# Shaping a nanobody against orotidine 5'-phosphate decarboxylase

The starting design is a 118-residue nanobody that rests all three of its CDR loops on orotidine 5'-phosphate decarboxylase from Williamsoniiplasma. Every structure and binding outcome here is computed rather than measured.

Target sequence: MKSKPIIALDFSNQKDLDHFLNQFKNEKLFLKVGLELFVKFGSNIITQLKNQGHQIFIDLKLHDIPNTVENAFTNLIELNPDIITVHAAGGVDMLKNLRQIIDEHQASTKIFAVTILTSINNEVLSEQWKVNKTVEQQVLDFAQIAKSAQLDGVVCSVGEVEQIKQKFGSDFLCLTPGIRNHLKHSDQKRVATIQEAKQAKSDFIVVGREITKSSKPYETYLEIKKVWEENE

Starting nanobody: QVKLEESGGGLVQAGGSLRLSCAASGSTLYYFGVGWFRQAPGKEREFVADISIYKDSTYYADSVKGRFTIYRDNYKNTVYLQMNSLKPEDTAVYYCNALDAMTDREYWGQGTQVTVSS

Computed backbone of the complex, before any changes:
Amino acid sequence: MKSKPIIALDFSNQKDLDHFLNQFKNEKLFLKVGLELFVKFGSNIITQLKNQGHQIFIDLKLHDIPNTVENAFTNLIELNPDIITVHAAGGVDMLKNLRQIIDEHQASTKIFAVTILTSINNEVLSEQWKVNKTVEQQVLDFAQIAKSAQLDGVVCSVGEVEQIKQKFGSDFLCLTPGIRNHLKHSDQKRVATIQEAKQAKSDFIVVGREITKSSKPYETYLEIKKVWEENE
Amino acid sequence: QVKLEESGGGLVQAGGSLRLSCAASGSTLYYFGVGWFRQAPGKEREFVADISIYKDSTYYADSVKGRFTIYRDNYKNTVYLQMNSLKPEDTAVYYCNALDAMTDREYWGQGTQVTVSS
């Protein structure tokens, strides 16, 4: 059974956020709260959205020394999120105790690792990081760190899902951002579509501006949800 | 910041060839779906070709099928458009467009002029 499509919130003030959410009437959503929104509103926005019955993906990509990450993670777990992100680059020692924290709190939160940020190209890897690997190779090595630390999966592109599933098993989850139902600029296919995410076996999709910039966000969301959830 | 730079345009006689390049800085094209668009004077910008991050699937406008080839080189962080059997109607400014699959952000290059003389 597929989870609901995740909506990436991109609002800079409470009024715009409330106006957007009010258009969904009583629909219970799965919402991503990233670094900008969390810094702006603090944990109160998480509590507010949970009290409205929504599922929450806290996308802060935690990265620090192990004790700091563990303490921050514990504080986030207390907000009852459904998903939290961490950086695989922190290594196994940063990540290895997070499963235990979930278990001790009897939480159902899933942990996903971010592998490579899009700002990191092969030149940055070779010249600045001094790593003798391609981006693709480094992504797989970071996914191995996540697997070794017993995380639930990774954030990746739809183009990476099949290779990750092949290497780490179908139970290792893939969360794919940047998914759209409709192609921009008619008749081209460079955008990863919902059908491609389904074909690749993505476990979670994140949809951004197609919903948040729509003139009818609720109708747009329902169409996306229908396509995503259909058996094929 | 992400920056796309097109190059390889110029003046060529009908039947000739050119190869356009779209080089990226500030990001990796490994995560990008990339397309080429063109705009002739007085006309709307039109799709030419694109390449997807999913299995590098390629798609072409009917007017260029069989003559143009899009491909990427992730090592060089560059996408190419090989244009063969050029016609005067291919004359336009060619733009690179990239969509970051991880952030849902779109970027455009500045354009490069292609002029095909009869």

Numbering runs sequentially along each chain, without an antibody scheme. CDR1 lies across the target's Thr118 loop and the helical residues Val135, Glu136 and Glu160. CDR2 meets Val158, Glu162 and Glu196, while CDR3 reaches Thr118, Arg180 and Arg190. Each new design is compared with the incumbent, the best so far.

## 1. What do Thr28→Ser and Tyr54→Phe do together?

Result: The pair is predicted to be tolerated, with no clear gain, so the incumbent stays.

In CDR1, Ser28 keeps threonine's backbone hydrogen bond to the target's Thr118 but loses its packing against Thr118 and Ile120. In CDR2, Phe54 still covers the target's Val158, Glu196 and Gln199, while giving up Ala200 and the hydrogen bond to Glu162. That bond appears dispensable.

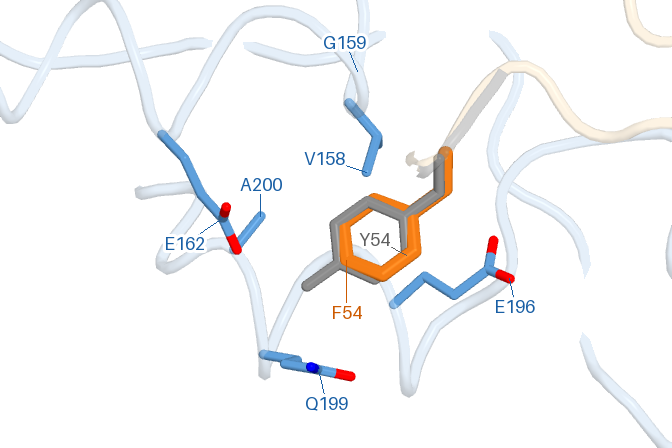
Tyr54→Phe near the target's Val158, Glu162 and Glu196, with the old side chain gray, the new one orange and target residues blue. In every panel, a dashed line is a polar contact in that particular model; the text counts only contacts that most of the models share.

## 2. How does Tyr54→Trp fare with Leu99→Ile?

Result: This combination is predicted to be advantageous and becomes the incumbent.

Trp54 lies against the target's Val158, Glu196 and Ala200, letting go of Glu162 and Gln199. In CDR3, Ile99 keeps leucine's contact with the target's Arg190 and adds Val191. A broader ring or a differently branched side chain may fit better, but neither replacement is tested alone.

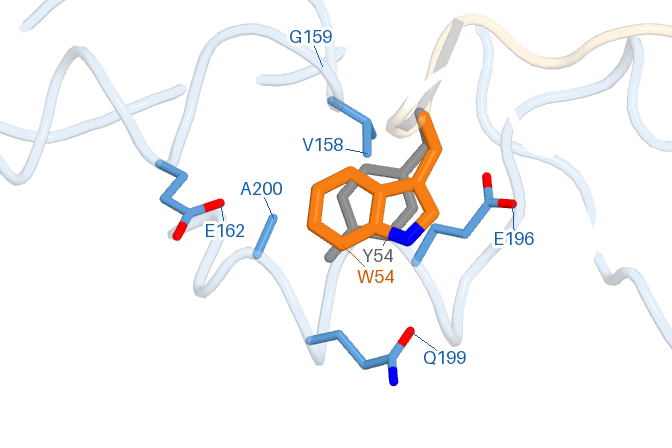
Tyr54→Trp beside the target's Val158, Glu196 and Ala200.

## 3. What follows from Tyr31→Asn?

Result: The replacement is predicted to be severely damaging and is dropped.

Tyr31 in CDR1 touches the target's Ile116, Thr118, Ser157 and Glu160, and hydrogen-bonds to Glu160. Asparagine reaches only Ser157. Its new hydrogen bond there seems a poor exchange for the ring's surface and length.

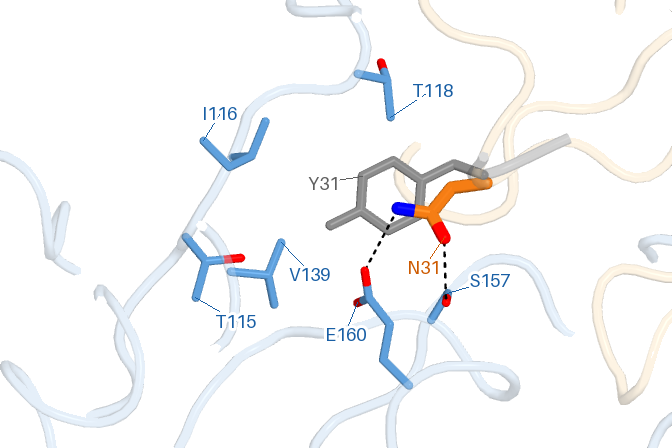
Tyr31→Asn among the target's Ile116, Thr118, Ser157 and Glu160.

## 4. What about Asp50→Glu with Asp104→Gln?

Result: Together they are predicted to be very damaging, leaving the incumbent in place.

In CDR2, Glu50 preserves aspartate's hydrogen bonds to the target's Lys189 and Arg190 backbone and adds a salt bridge with Arg190. In CDR3, neutral Gln104 gives up a salt bridge to the target's Arg180 and a hydrogen bond to the Arg209 backbone, bonding to the Gly178 backbone instead. The lost charge is a plausible cause, although the two effects cannot be separated.

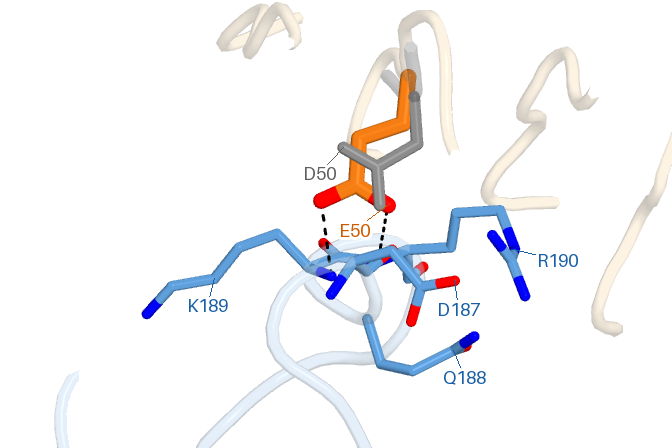
Asp50→Glu next to the target's Lys189 and Arg190.

## 5. How does Ile53→Val compare?

Result: Valine is predicted to be damaging and is not kept.

Ile53 in CDR2 only grazes the target's Ser157, Val158 and Gly159, and the shorter valine brushes Gly159 and Ala192. The binder's Ala101 also loses its backbone hydrogen bond to the target's Gly178. Isoleucine may fill the space better, but such faint contacts explain little.

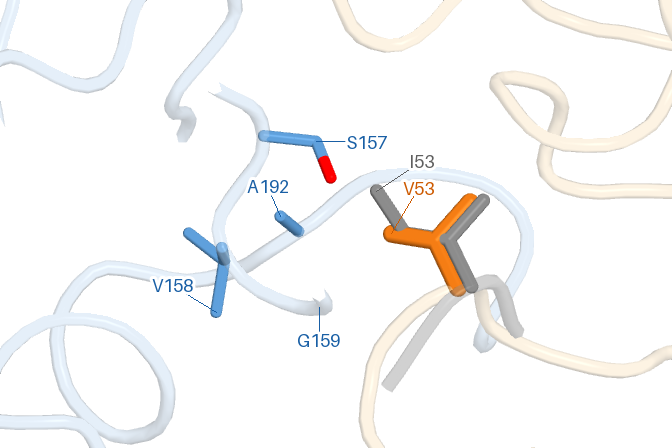
Ile53→Val near the target's Val158, Gly159 and Ala192.

## 6. What happens with Ser52→Thr?

Result: This replacement is predicted to be damaging, so serine remains.

Ser52 in CDR2 rests against the target's Lys189 and hydrogen-bonds to its backbone. Threonine touches Arg190 instead and loses the bond. Its extra methyl group may keep the hydroxyl from lining up.

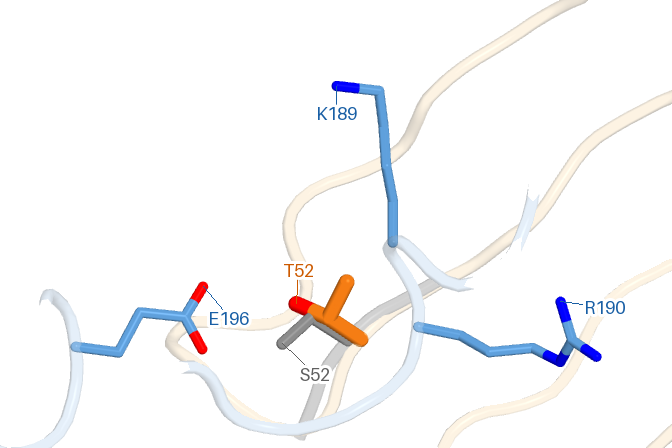
Ser52→Thr with the target's Lys189, Arg190 and Glu196.

## 7. Where does Tyr30→Pro lead?

Result: Proline is predicted to be highly damaging, and the incumbent holds.

Tyr30 in CDR1 spans the target's Val135, Glu136 and Glu160, with a hydrogen bond to Glu160. Proline makes no lasting contact, and the binder's nearby Thr28 loses its packing against Thr118 and Ile120. Losing the aromatic ring probably hurts, and proline's constrained backbone may also distort the loop.

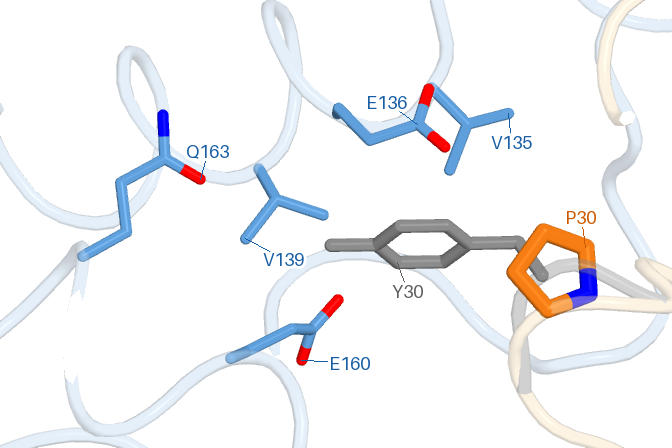
Tyr30→Pro facing the target's Val135, Glu136 and Glu160.

## 8. What is the effect of Asn97→Asp?

Result: Predicted binding is essentially unchanged, so the replacement is tolerated but not adopted.

At the base of CDR3, asparagine's hydrogen bond to the target's Arg190 becomes a salt bridge, and the binder's Glu106 pairs with the same arginine. Charge pairs must repay the cost of shedding water, which may be why these bring no gain.

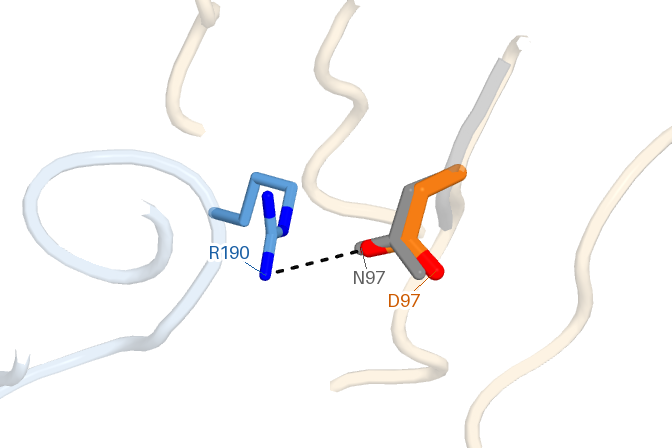
Asn97→Asp beside the target's Arg190.

## 9. How does Tyr31→His perform?

Result: The design is set aside, as histidine is predicted to be severely damaging.

His31 keeps tyrosine's hydrogen bond to the target's Glu160 and its contact with Thr118, but no longer packs against Ile116, Ser157 or Glu160. Taken with the asparagine result, this suggests that a hydrogen bond is not enough and the site needs the larger ring.

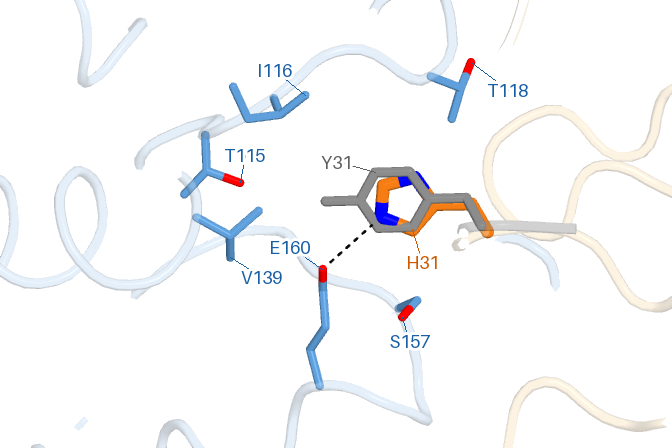
Tyr31→His among the target's Ile116, Thr118, Ser157 and Glu160.

## 10. What comes of Gly26→Asn?

Result: Asparagine is predicted to be advantageous, and this design takes over as incumbent.

Before and after, this CDR1 position only skims the target's Ser119 and Asn121. Elsewhere, the binder's Ala101 and Asp104 lose hydrogen bonds to the backbone of Gly178 and Arg209, respectively. The contacts do not explain the gain, though replacing a flexible glycine might steady the loop.

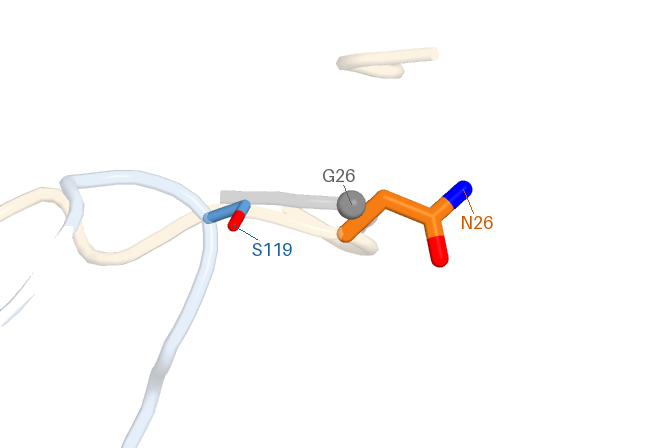
Gly26→Asn near the target's Ser119.

## 11. What do Ser27→Leu and Asp100→Trp do together?

Result: The pair is predicted to be severely damaging and is discarded.

In the incumbent, Ser27 in CDR1 makes a backbone hydrogen bond to the target's Asn121, and Asp100 in CDR3 touches and hydrogen-bonds to Thr118. The new design cannot be placed reliably on the target, so its contacts are unknown. Either bulky hydrophobic side chain could crowd this loop.

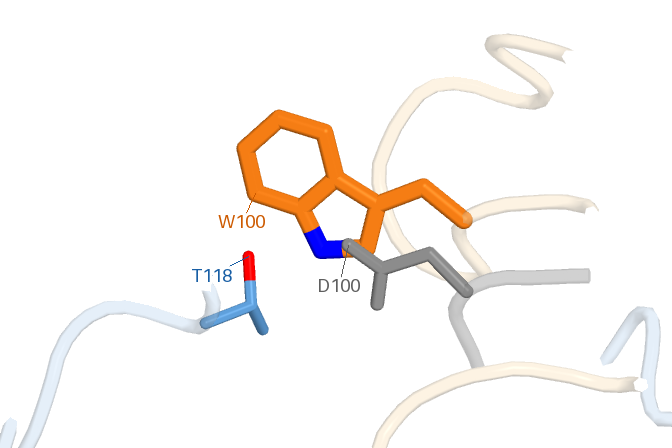
Asp100→Trp with the target's Thr118.

## 12. How does Ala101→Asn fare?

Result: A new incumbent emerges, with the replacement predicted to be advantageous.

Ala101 in CDR3 lightly touches the target's Pro177 and Gly178. Asparagine extends this faint contact to Val158, Thr193 and Glu196. Meanwhile, the binder's Tyr31 gains a hydrogen bond to the Ile116 backbone, its framework Phe37 moves from Arg190 to His185 and Gln188, and its Asp50 releases Lys189. The benefit may come from this wider resettling.

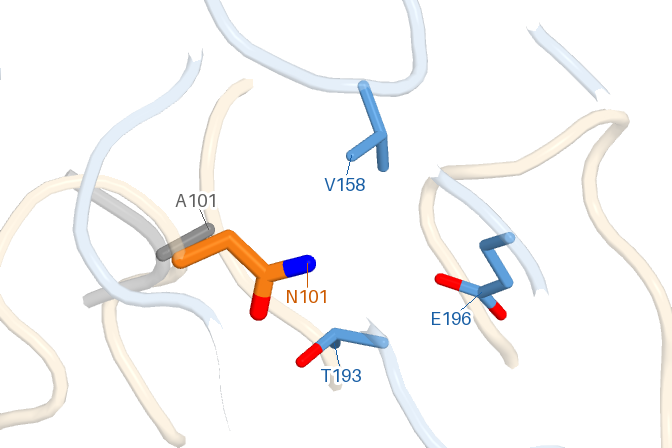
Ala101→Asn near the target's Val158, Thr193 and Glu196.

## 13. What happens with Tyr30→Arg?

Result: Arginine is predicted to be very damaging, so tyrosine stays.

Arg30 still touches the target's Val135 and Glu136, and it trades tyrosine's packing and hydrogen bond at Glu160 for a salt bridge. The binder's Tyr31 loses its bond to the Ile116 backbone. Since proline also fares badly here, the flat aromatic ring appears to matter, and a matching charge does not replace it.

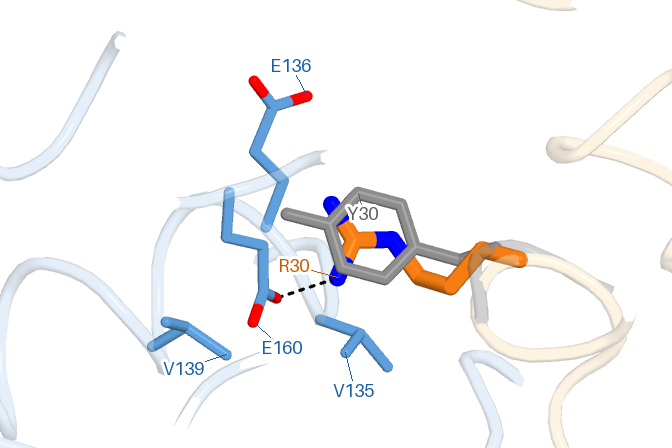
Tyr30→Arg facing the target's Val135, Glu136 and Glu160.

## 14. What follows from Tyr31→Asn with Ile53→Val?

Result: This pairing is predicted to be severely damaging, and the incumbent stands.

Asn31 again reaches only the target's Ser157, abandoning Ile116, Thr118 and Glu160. Ile53 sits against Val158 and Gly159 in this incumbent, whereas valine merely grazes Gly159. Each replacement is also unfavorable alone in an earlier incumbent, so both probably contribute.

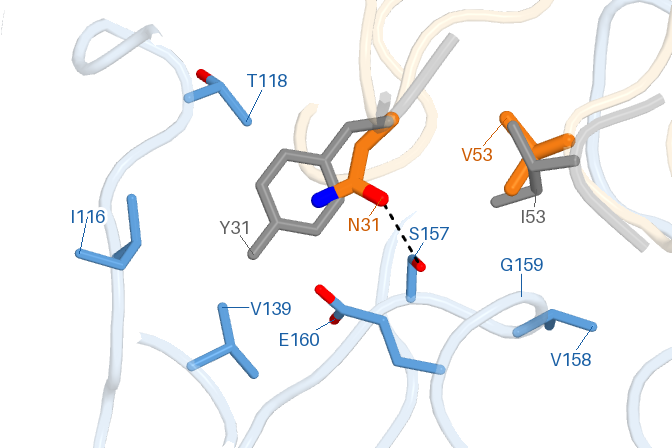
Tyr31→Asn and Ile53→Val with the target's Thr118, Ser157, Val158, Gly159 and Glu160.

## The final design

Design 12 is the best overall, carrying Gly26→Asn, Tyr54→Trp, Leu99→Ile and Ala101→Asn. It is predicted to bind far better than the start, and its interface is modelled with confidence.

Final nanobody: QVKLEESGGGLVQAGGSLRLSCAASNSTLYYFGVGWFRQAPGKEREFVADISIWKDSTYYADSVKGRFTIYRDNYKNTVYLQMNSLKPEDTAVYYCNAIDNMTDREYWGQGTQVTVSS

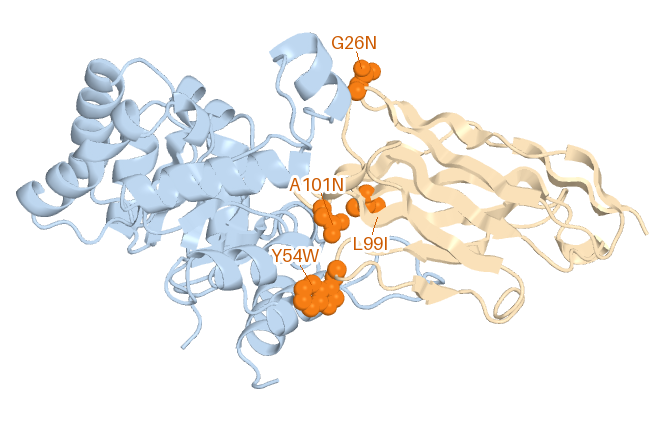
The final complex, with the target pale blue, the binder pale orange and side chains that differ from the start as orange spheres.

## What this target wants

The predictions favor tyrosines at binder positions 30 and 31, both hydrogen-bonded to the target's Glu160, with their rings covering Val135 and Glu136 on one side and Thr118 and Ser157 on the other. In CDR2, they favor a small serine at 52, isoleucine at 53 and an aromatic at 54 against the target's Val158, Glu196 and Ala200. Tryptophan there is advantageous in combination with Ile99.

The favored design also places the binder's Asp50 by the target's Arg190, Asp104 by Arg180 and Lys184, and Asp100 by Thr118, though none is tested alone. Asparagines at 26 and 101 help despite little direct contact.

The predictions argue against shrinking binder residues 31 or 53, branching 52, adding bulk at 27 and 100 together, or combining Glu50 with Gln104. They also discourage trading Tyr30 for proline or arginine: none of the designs that add a salt bridge at a replaced position improves predicted binding.